Substitutions in a nanobody against a Psychroflexus exonuclease domain

A helical phenylalanine stood out in the site, a large nonpolar ring among histidines and aspartates. It belonged to the target, an exonuclease domain-containing protein from Psychroflexus. The structures and binding effects described here were all computed, and none should be taken as an experimental result.

Target sequence: MNWLKNIFTDTSNYPDYWKDYAAAFQQKNKQRVVVLDSETTGLNPAKDKILSIGAVALHETIISVKDQFSVLVKQDFNSAESVLIHGIVKNSSHDYLTEAEAIQQLLEFIGSAKIIGHHIQFDIHMINLVLKKLNLPNLKNKVEDTSDLYAKFKGVHHPIQKSLDDLCTEFNIPKKDRHTALGDAFLTAQVYQRLLIQ

Starting nanobody sequence: QVQLVESGGGLVQAGGSLRLSCAASGFAISLAYMYWYRQAPGKEREWVAAINNDGSSTEYADSVKGRFTISRDNAKNTVYLQMNSLKPEDTAVYYCYVGIKGEYWGQGTQVTVSA

Predicted starting complex, target first:
């Protein structure tokens, strides 16, 4: 009779880095917020894949420049796609992580922090697809979109859609380092700061 | 490539109803909030309705609240706007919109409400 085996199997199958991540929610650091962005091959979750993840932490409302995360993710593509992607970044081949390595480092970085991003639900879904491939649950973090924060900032009860570029222009934020996940995460963090001040 | 294609517009008498559709391609609408906007002749484009990614939350402009209903069918990758009790003031081009790693607009569908 295998009812004892069924009772206990749910707790023994996760790797230690997941268990550590889950345990972090017992003693949340409510002062730490993580702004996250990813770069992908496209916007179709059925075929597109994560190429990089960038994130930067804020403590209370202050961006911590030394508390940041940036990884490139190794992906298997057909020969044409592989040449294009590797041609752009092939000088840093030792910097590529597998999806499993990238997820482990990401979970260690974000901990129990709230995640902020611009159009963030897409990034969360793509990360959750990688977790699913690894037989792991979805992210546990609370998530908030800068588009929703911007609506609150303007004092309206409906979403207001602006691009990251338009928000940067509105708040006089120089648009440096576009086209990298970390650069966009840093720009988004500055927008977030402006949205919190008022 | 992300595309949004609206349909279902037309001419209708005041008090009538129309159902607009927005067929999306190049992304999954389940990953995004979806929006309807409209633009009347000589006016600025204005927000009409929004629906979150799983449909659990909807919001409406005051001018349409109680008359219009936004909905989604994620399996068909399509968003709808049910417009009831139409008024001449609802005459506009109606646009579907999404923000997902960029901003995308449909080409619009004309709704004309005659007195």

Residues were numbered sequentially along each chain, without an antibody scheme. In the starting model, that phenylalanine, Phe122, met the binder's Leu31 from the CDR1 loop and Ile100 and Lys101 from CDR3. Lys101 also formed salt bridges with the target's Asp37 and Asp123. Elsewhere, the binder's Phe27 rested against target Leu43, while its Tyr35, Trp47, Tyr97 and Glu103 lined the target loop from His158 to Ser163. A script chose the binder substitutions, making each design from the running best.

For binding to the target, asparagine 53 to arginine in CDR2 was predicted to be highly beneficial. Asn53 had only grazed the target's Gln121, whereas the longer arginine lay against it. The added reach probably helped, and a positive charge may have suited this aspartate-rich site, although no salt bridge was evident at this stage. The design became the running best.

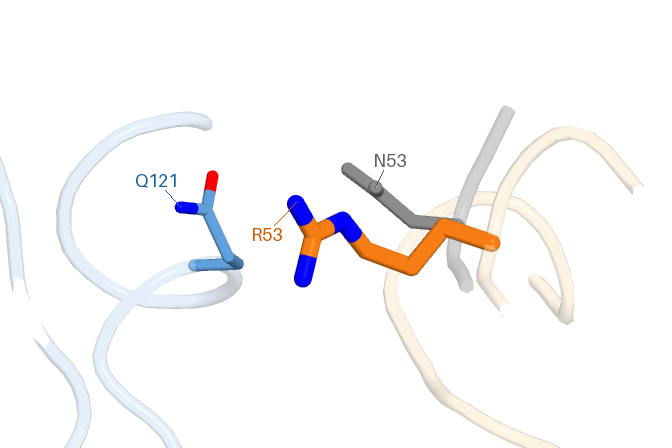
Asparagine 53 to arginine beside target Gln121, with the old side chain in gray, the new one in orange and the target in blue. The close-ups each come from a single predicted structure, whose polar contacts are dashed; the discussion ignores those that don't recur across predictions.

The leucine 31 to isoleucine variant seemed, in the model, to bind the target much less strongly than the running best. Leu31 in CDR1 had touched the target's Pro45, Phe122 and His125, and isoleucine kept Phe122 and His125 but no longer reached Pro45. Branching next to the backbone may have fitted this loop poorly, though so small a contact change did not clearly account for so large a drop. Leucine was retained.

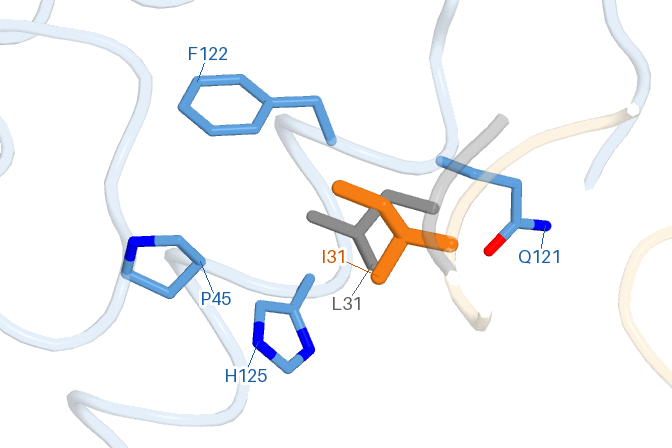
Leucine 31 to isoleucine, with target Pro45, Gln121, Phe122 and His125.

Introducing alanine 50 to methionine into CDR2 left the binder's predicted affinity essentially unchanged. Both side chains sat against the target's Pro159. The flexible methionine was apparently accommodated, but its extra length found no new partner, and it was not carried forward.

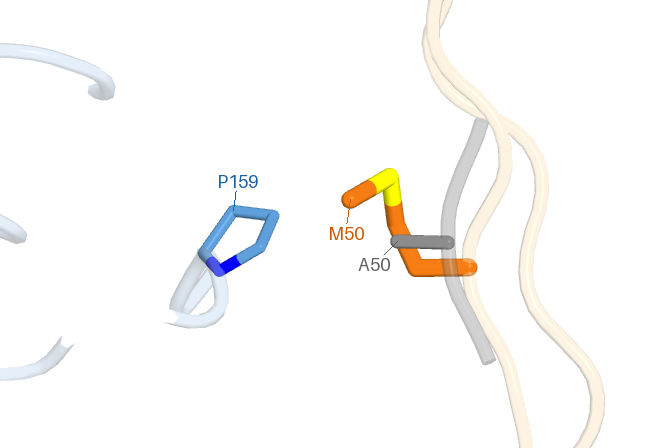
Alanine 50 to methionine beside target Pro159.

Leucine 31 to glycine in CDR1, together with glycine 102 to isoleucine in CDR3, was expected to make a far looser binder than the running best. Leu31 had covered the target's Pro45, Phe122 and His125, and Gly102 had just brushed target His119. The variant could not be placed reliably on the target, so its contacts were unknown. Stripping away the leucine side chain or crowding CDR3 with isoleucine could each have been responsible. Neither substitution was kept.

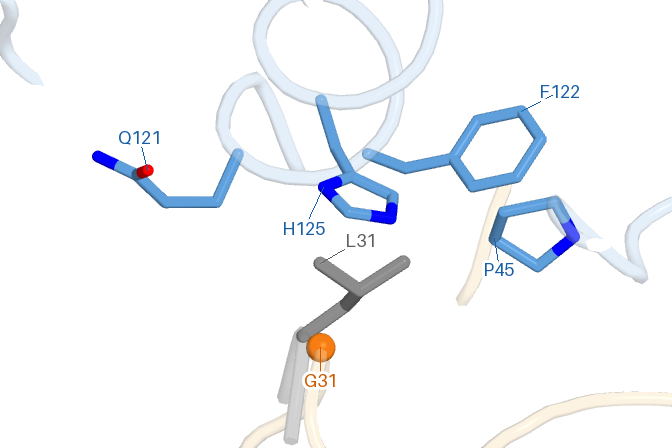
Leucine 31 to glycine, with target Pro45, Gln121, Phe122 and His125.

Leucine 31 to aspartate with glycine 99 to glutamate, compared with the running best, was predicted to enhance affinity. Asp31 gave up the target's Pro45 but stayed against Phe122 and His125, and it formed a hydrogen bond with that histidine. In CDR3, where Gly99 had scarcely reached target His119, glutamate hydrogen-bonded to it and extended along the target's Gln161, Lys162 and Ser163. In exchange, the binder lost the contacts of Tyr97 with target Gln161 and Ile100 with target Phe122, along with a hydrogen bond from its Lys101 backbone to target His119. Carboxylates pair well with histidines, and the new contacts plausibly outweighed these losses, but neither substitution could be credited alone. Both were carried forward.

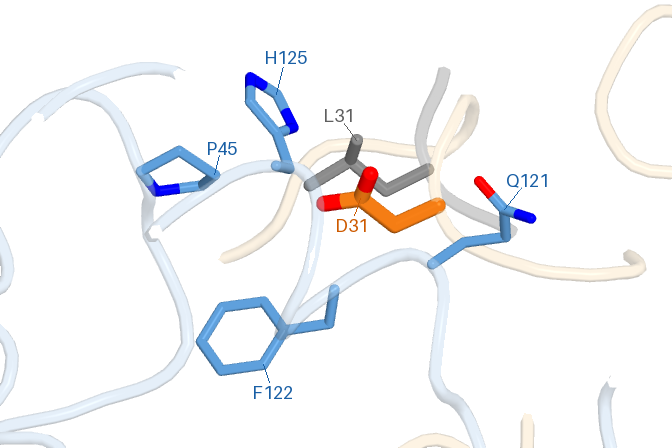
Leucine 31 to aspartate, with target Pro45, Gln121, Phe122 and His125.

For modelled binding, isoleucine 100 to tyrosine in CDR3 was very harmful. Ile100 had been in only light contact with the target's Leu43, His119 and Phe122, and tyrosine pressed more closely against the latter two. The binder's Asp31 also gained target Gln121, while its framework Trp47 lost target His158. The larger ring may have shifted the binder away from the loop bearing His158, but the contacts did not readily explain the size of the loss. Isoleucine stayed.

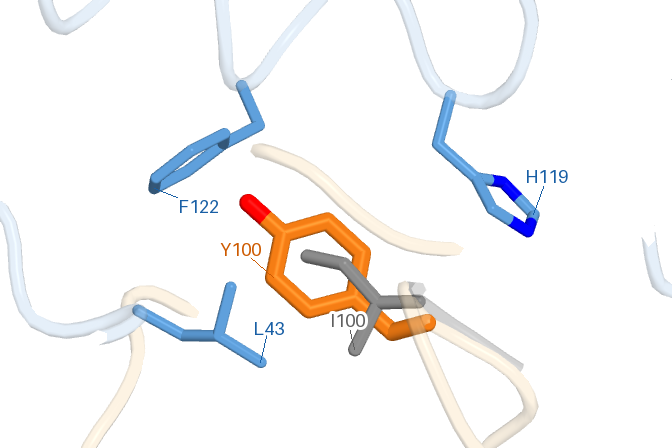
Isoleucine 100 to tyrosine, with target Leu43, His119 and Phe122.

The glutamate 59 to methionine variant was computed to bind about as strongly as the running best. Glu59 in CDR2 had lain against the target's His157 and His158, while methionine met His158 and Pro159. This looked like an even trade along the same loop and suggested that the charge was not essential. The running best kept glutamate.

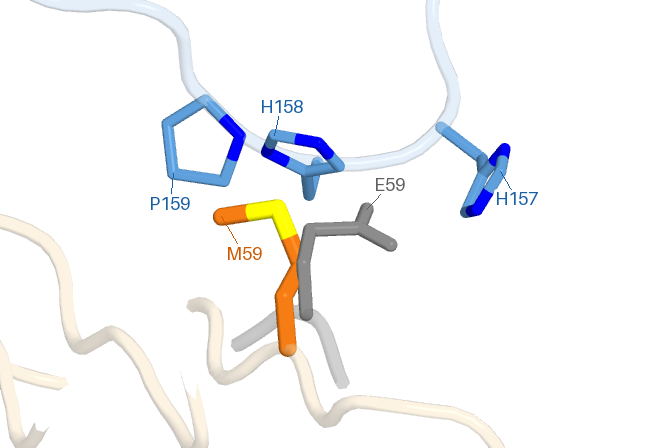
Glutamate 59 to methionine, with target His157, His158 and Pro159.

Introducing tyrosine 33 to alanine and tyrosine 104 to glycine greatly decreased the binder's predicted affinity. Tyr33 in CDR1 had hydrogen-bonded to the target's Asp148 and leaned on Pro159 and Gln161, and Tyr104 in CDR3 had covered target Leu43. With both rings removed, no dependable arrangement of the complex emerged. One or both probably helped to seat the binder, and both tyrosines were retained.

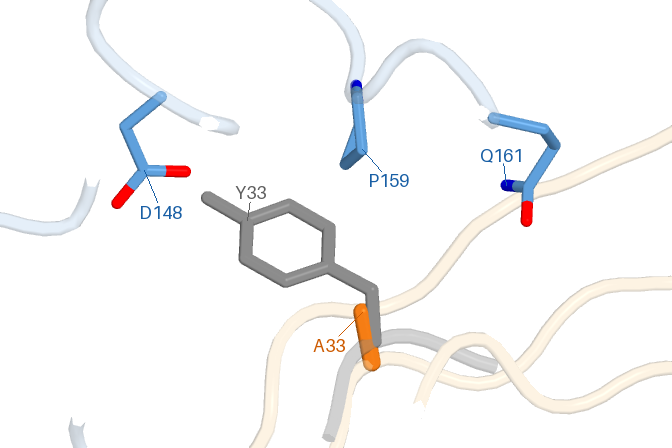
Tyrosine 33 to alanine, with target Asp148, Pro159 and Gln161.

Glutamate 103 to arginine in CDR3 was expected to give a tighter binder than the running best. Glu103 had held a negative charge close to the target's Asp166, and arginine replaced that unfavorable pairing with a salt bridge, the likeliest source of the gain. Nearby, the binder's Glu99 traded its hydrogen bond to target His119 and its packing against target Ser163 for a hydrogen bond to the Ser163 backbone. Binder Lys101 gained contact with His119, and binder Ala50 parted from target Pro159. Arg103 was carried forward.

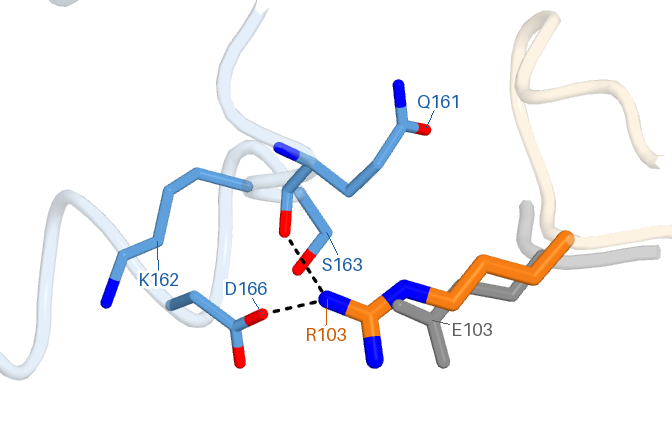
Glutamate 103 to arginine, with target Gln161, Lys162, Ser163 and Asp166.

Tyrosine 97 to aspartate in CDR3, compared with the running best, was predicted to roughly preserve affinity. Tyr97 had by then returned to the target's Gln161 and was hydrogen-bonded to it, whereas the short aspartate hardly reached it. The binder also lost the contact of Tyr35 with target Pro159, the bond from Glu99 to the target's Ser163 backbone, and the salt bridge from Arg103 to target Asp166. The contacts did not explain why this cost so little. It did hint that removing repulsion at position 103 might have mattered more than forming the bridge. Tyrosine was kept.

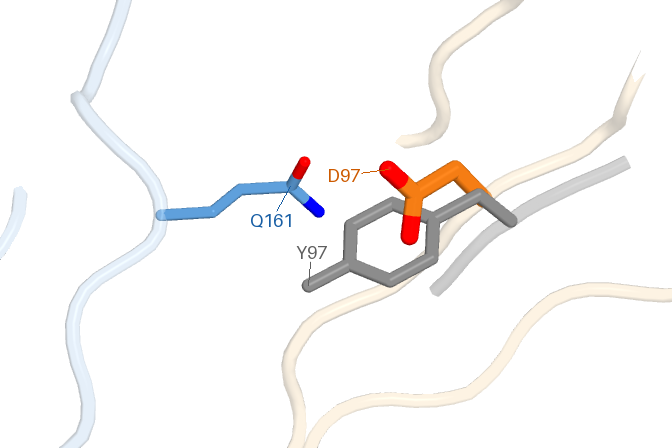
Tyrosine 97 to aspartate beside target Gln161.

For predicted binding, tyrosine 33 to tryptophan combined with tyrosine 104 to phenylalanine was beneficial. Trp33 kept the hydrogen bond to the target's Asp148 and the contact with Pro159, as its indole can donate a hydrogen bond much as the tyrosine hydroxyl does. Phe104 remained against target Leu43. Since the partners were unchanged, the cause was uncertain: a broader ring on the proline or a less polar one on the leucine might have helped. Both substitutions entered the running best.

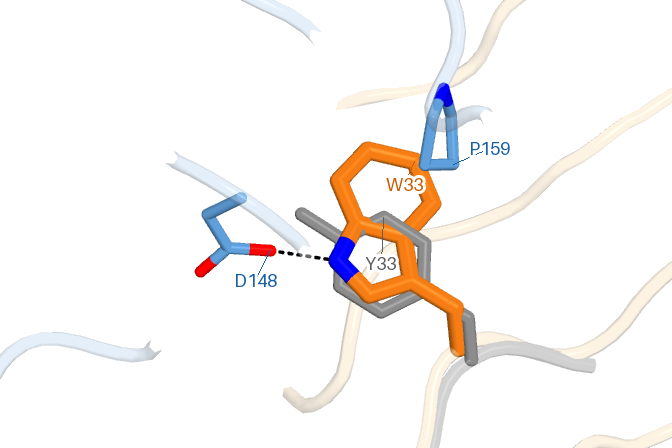
Tyrosine 33 to tryptophan, with target Asp148 and Pro159.

The variant with tyrosine 35 to valine and lysine 101 to serine seemed, by computation, to bind far less strongly than the running best. Tyr35 in CDR1 had lain against the target's Pro159 and hydrogen-bonded to Gln161. Lys101 in CDR3 had run past the target's Leu43, His119 and Phe122, bridging Asp37 and Asp123 and bonding to the backbone of His118. The variant sat differently on the target, with Val35 against target His158 and Ser101 lacking any stable partner. Withdrawing the positive charge from the aspartate pair was a plausible cause, although its effect could not be separated from the loss of the ring. The design was set aside.

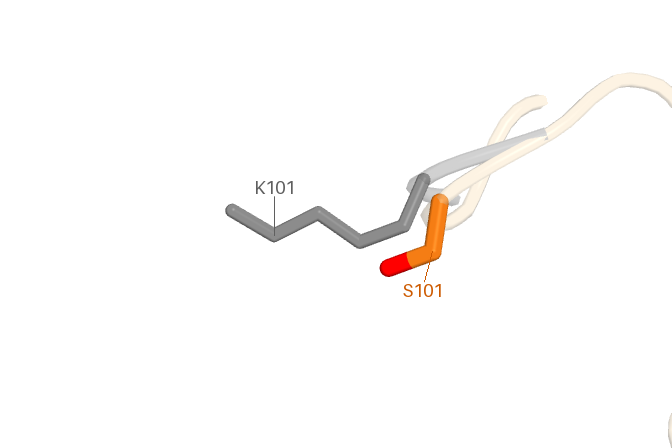
Lysine 101 to serine, with the old binder laid onto the new pose and no target residue near enough to be drawn.

Introducing phenylalanine 27 to tryptophan and phenylalanine 104 to threonine sharply decreased the computed affinity. The two phenylalanines, from CDR1 and CDR3, had both touched the target's Leu43. Trp27 still did so, but Thr104 made no lasting contact. The binder's Glu59 also lost target His157, and its Lys101 lost target His119. As with the earlier glycine at 104, the result fitted a need for a ring there, though both designs carried a second substitution and the bulk of Trp27 may have contributed. Both phenylalanines stayed.

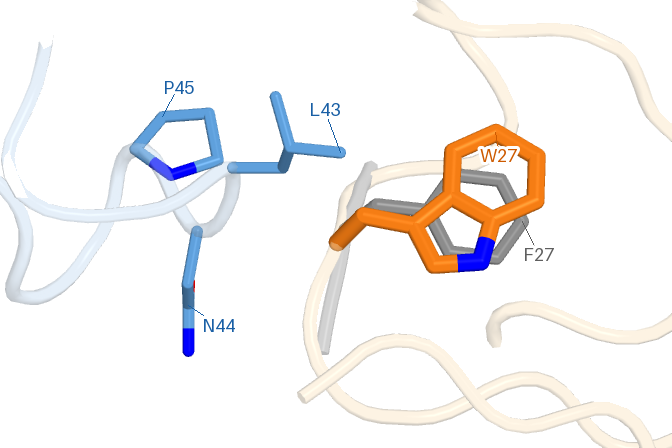
Phenylalanine 27 to tryptophan, with target Leu43, Asn44 and Pro45.

Phenylalanine 27 to leucine with tyrosine 35 to histidine, both in CDR1, was expected to make the binder neither appreciably tighter nor looser. Where Phe27 had rested on the target's Leu43, leucine only skimmed Leu43, Asn44 and Pro45. His35 lost the tyrosine's hydrogen bond to target Gln161 and made only glancing contact with His158 and Pro159. New contacts from binder Trp33 to target His158 and from binder Tyr97 to target Gln161 may have compensated. The running best was unchanged.

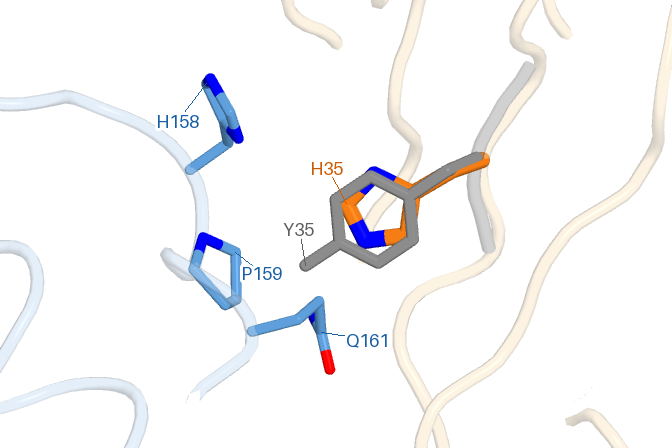
Tyrosine 35 to histidine, with target His158, Pro159 and Gln161.

Glutamate 99 to tyrosine in CDR3, compared with the running best, was predicted to reduce affinity. Tyrosine lay against the target's His119, Gln161 and Ser163, but gave up the glutamate's contact with Lys162 and its hydrogen bond to the Ser163 backbone. The binder's Trp33 and Tyr35 both gained target His158, and Tyr35 exchanged its packing against target Pro159 for a bond to that residue's backbone. Meanwhile, Trp33 lost its hydrogen bond to target Asp148, and binder Lys101 left target His119. The ring probably disturbed polar contacts that its added surface could not replace, and glutamate was retained.

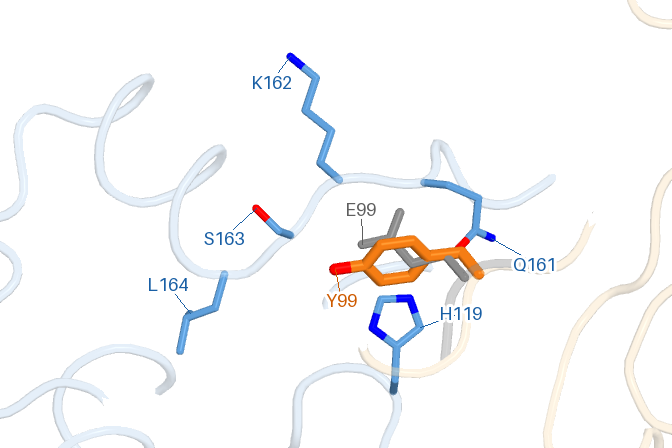
Glutamate 99 to tyrosine, with target His119, Gln161, Lys162, Ser163 and Leu164.

The best design overall carried Asp31, Trp33, Arg53, Glu99, Arg103 and Phe104, and it was predicted to bind far better than the starting nanobody. Its interface was modelled with confidence, and in it Arg53 also formed salt bridges with the target's Asp145 and Asp148.

Final nanobody sequence: QVQLVESGGGLVQAGGSLRLSCAASGFAISDAWMYWYRQAPGKEREWVAAINRDGSSTEYADSVKGRFTISRDNAKNTVYLQMNSLKPEDTAVYYCYVEIKGRFWGQGTQVTVSA

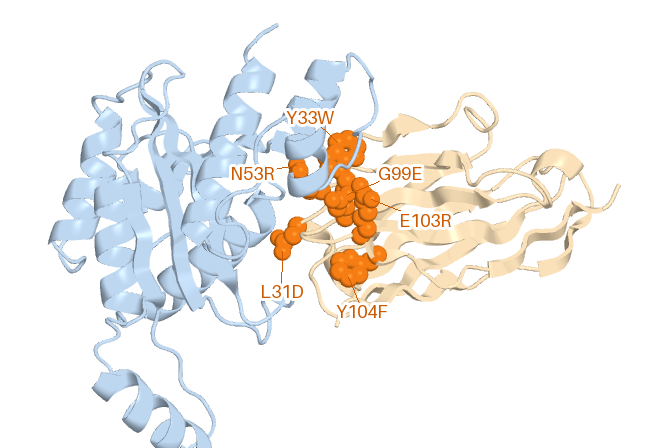
The whole final complex, with the target in pale blue, the binder in pale orange and the side chains that differ from the start as orange spheres.

Taken together, the predictions favored long, positive binder side chains facing the target's aspartates: Arg53 toward Asp145 and Asp148, Lys101 toward Asp37 and Asp123, and Arg103 toward Asp166. The arginines had the clearest support, since each was introduced alone. Acidic residues were favored as a pair at binder positions 31 and 99, near the target's His125 and His119. Rings completed the interface, with a hydrogen-bonding aromatic at 33 for target Asp148 and Pro159, and phenylalanine at 104 for target Leu43. Binder positions 50, 59 and 97 tolerated the substitutions tried, as did 27 and 35 when changed together to leucine and histidine.

The predictions argued against an acid at binder position 103, isoleucine at 31, and tyrosine at 99 or 100. On the less direct evidence of paired substitutions, they also disfavored glycine at 31 combined with isoleucine at 102, and small side chains in place of Lys101 or the rings at 33 and 104.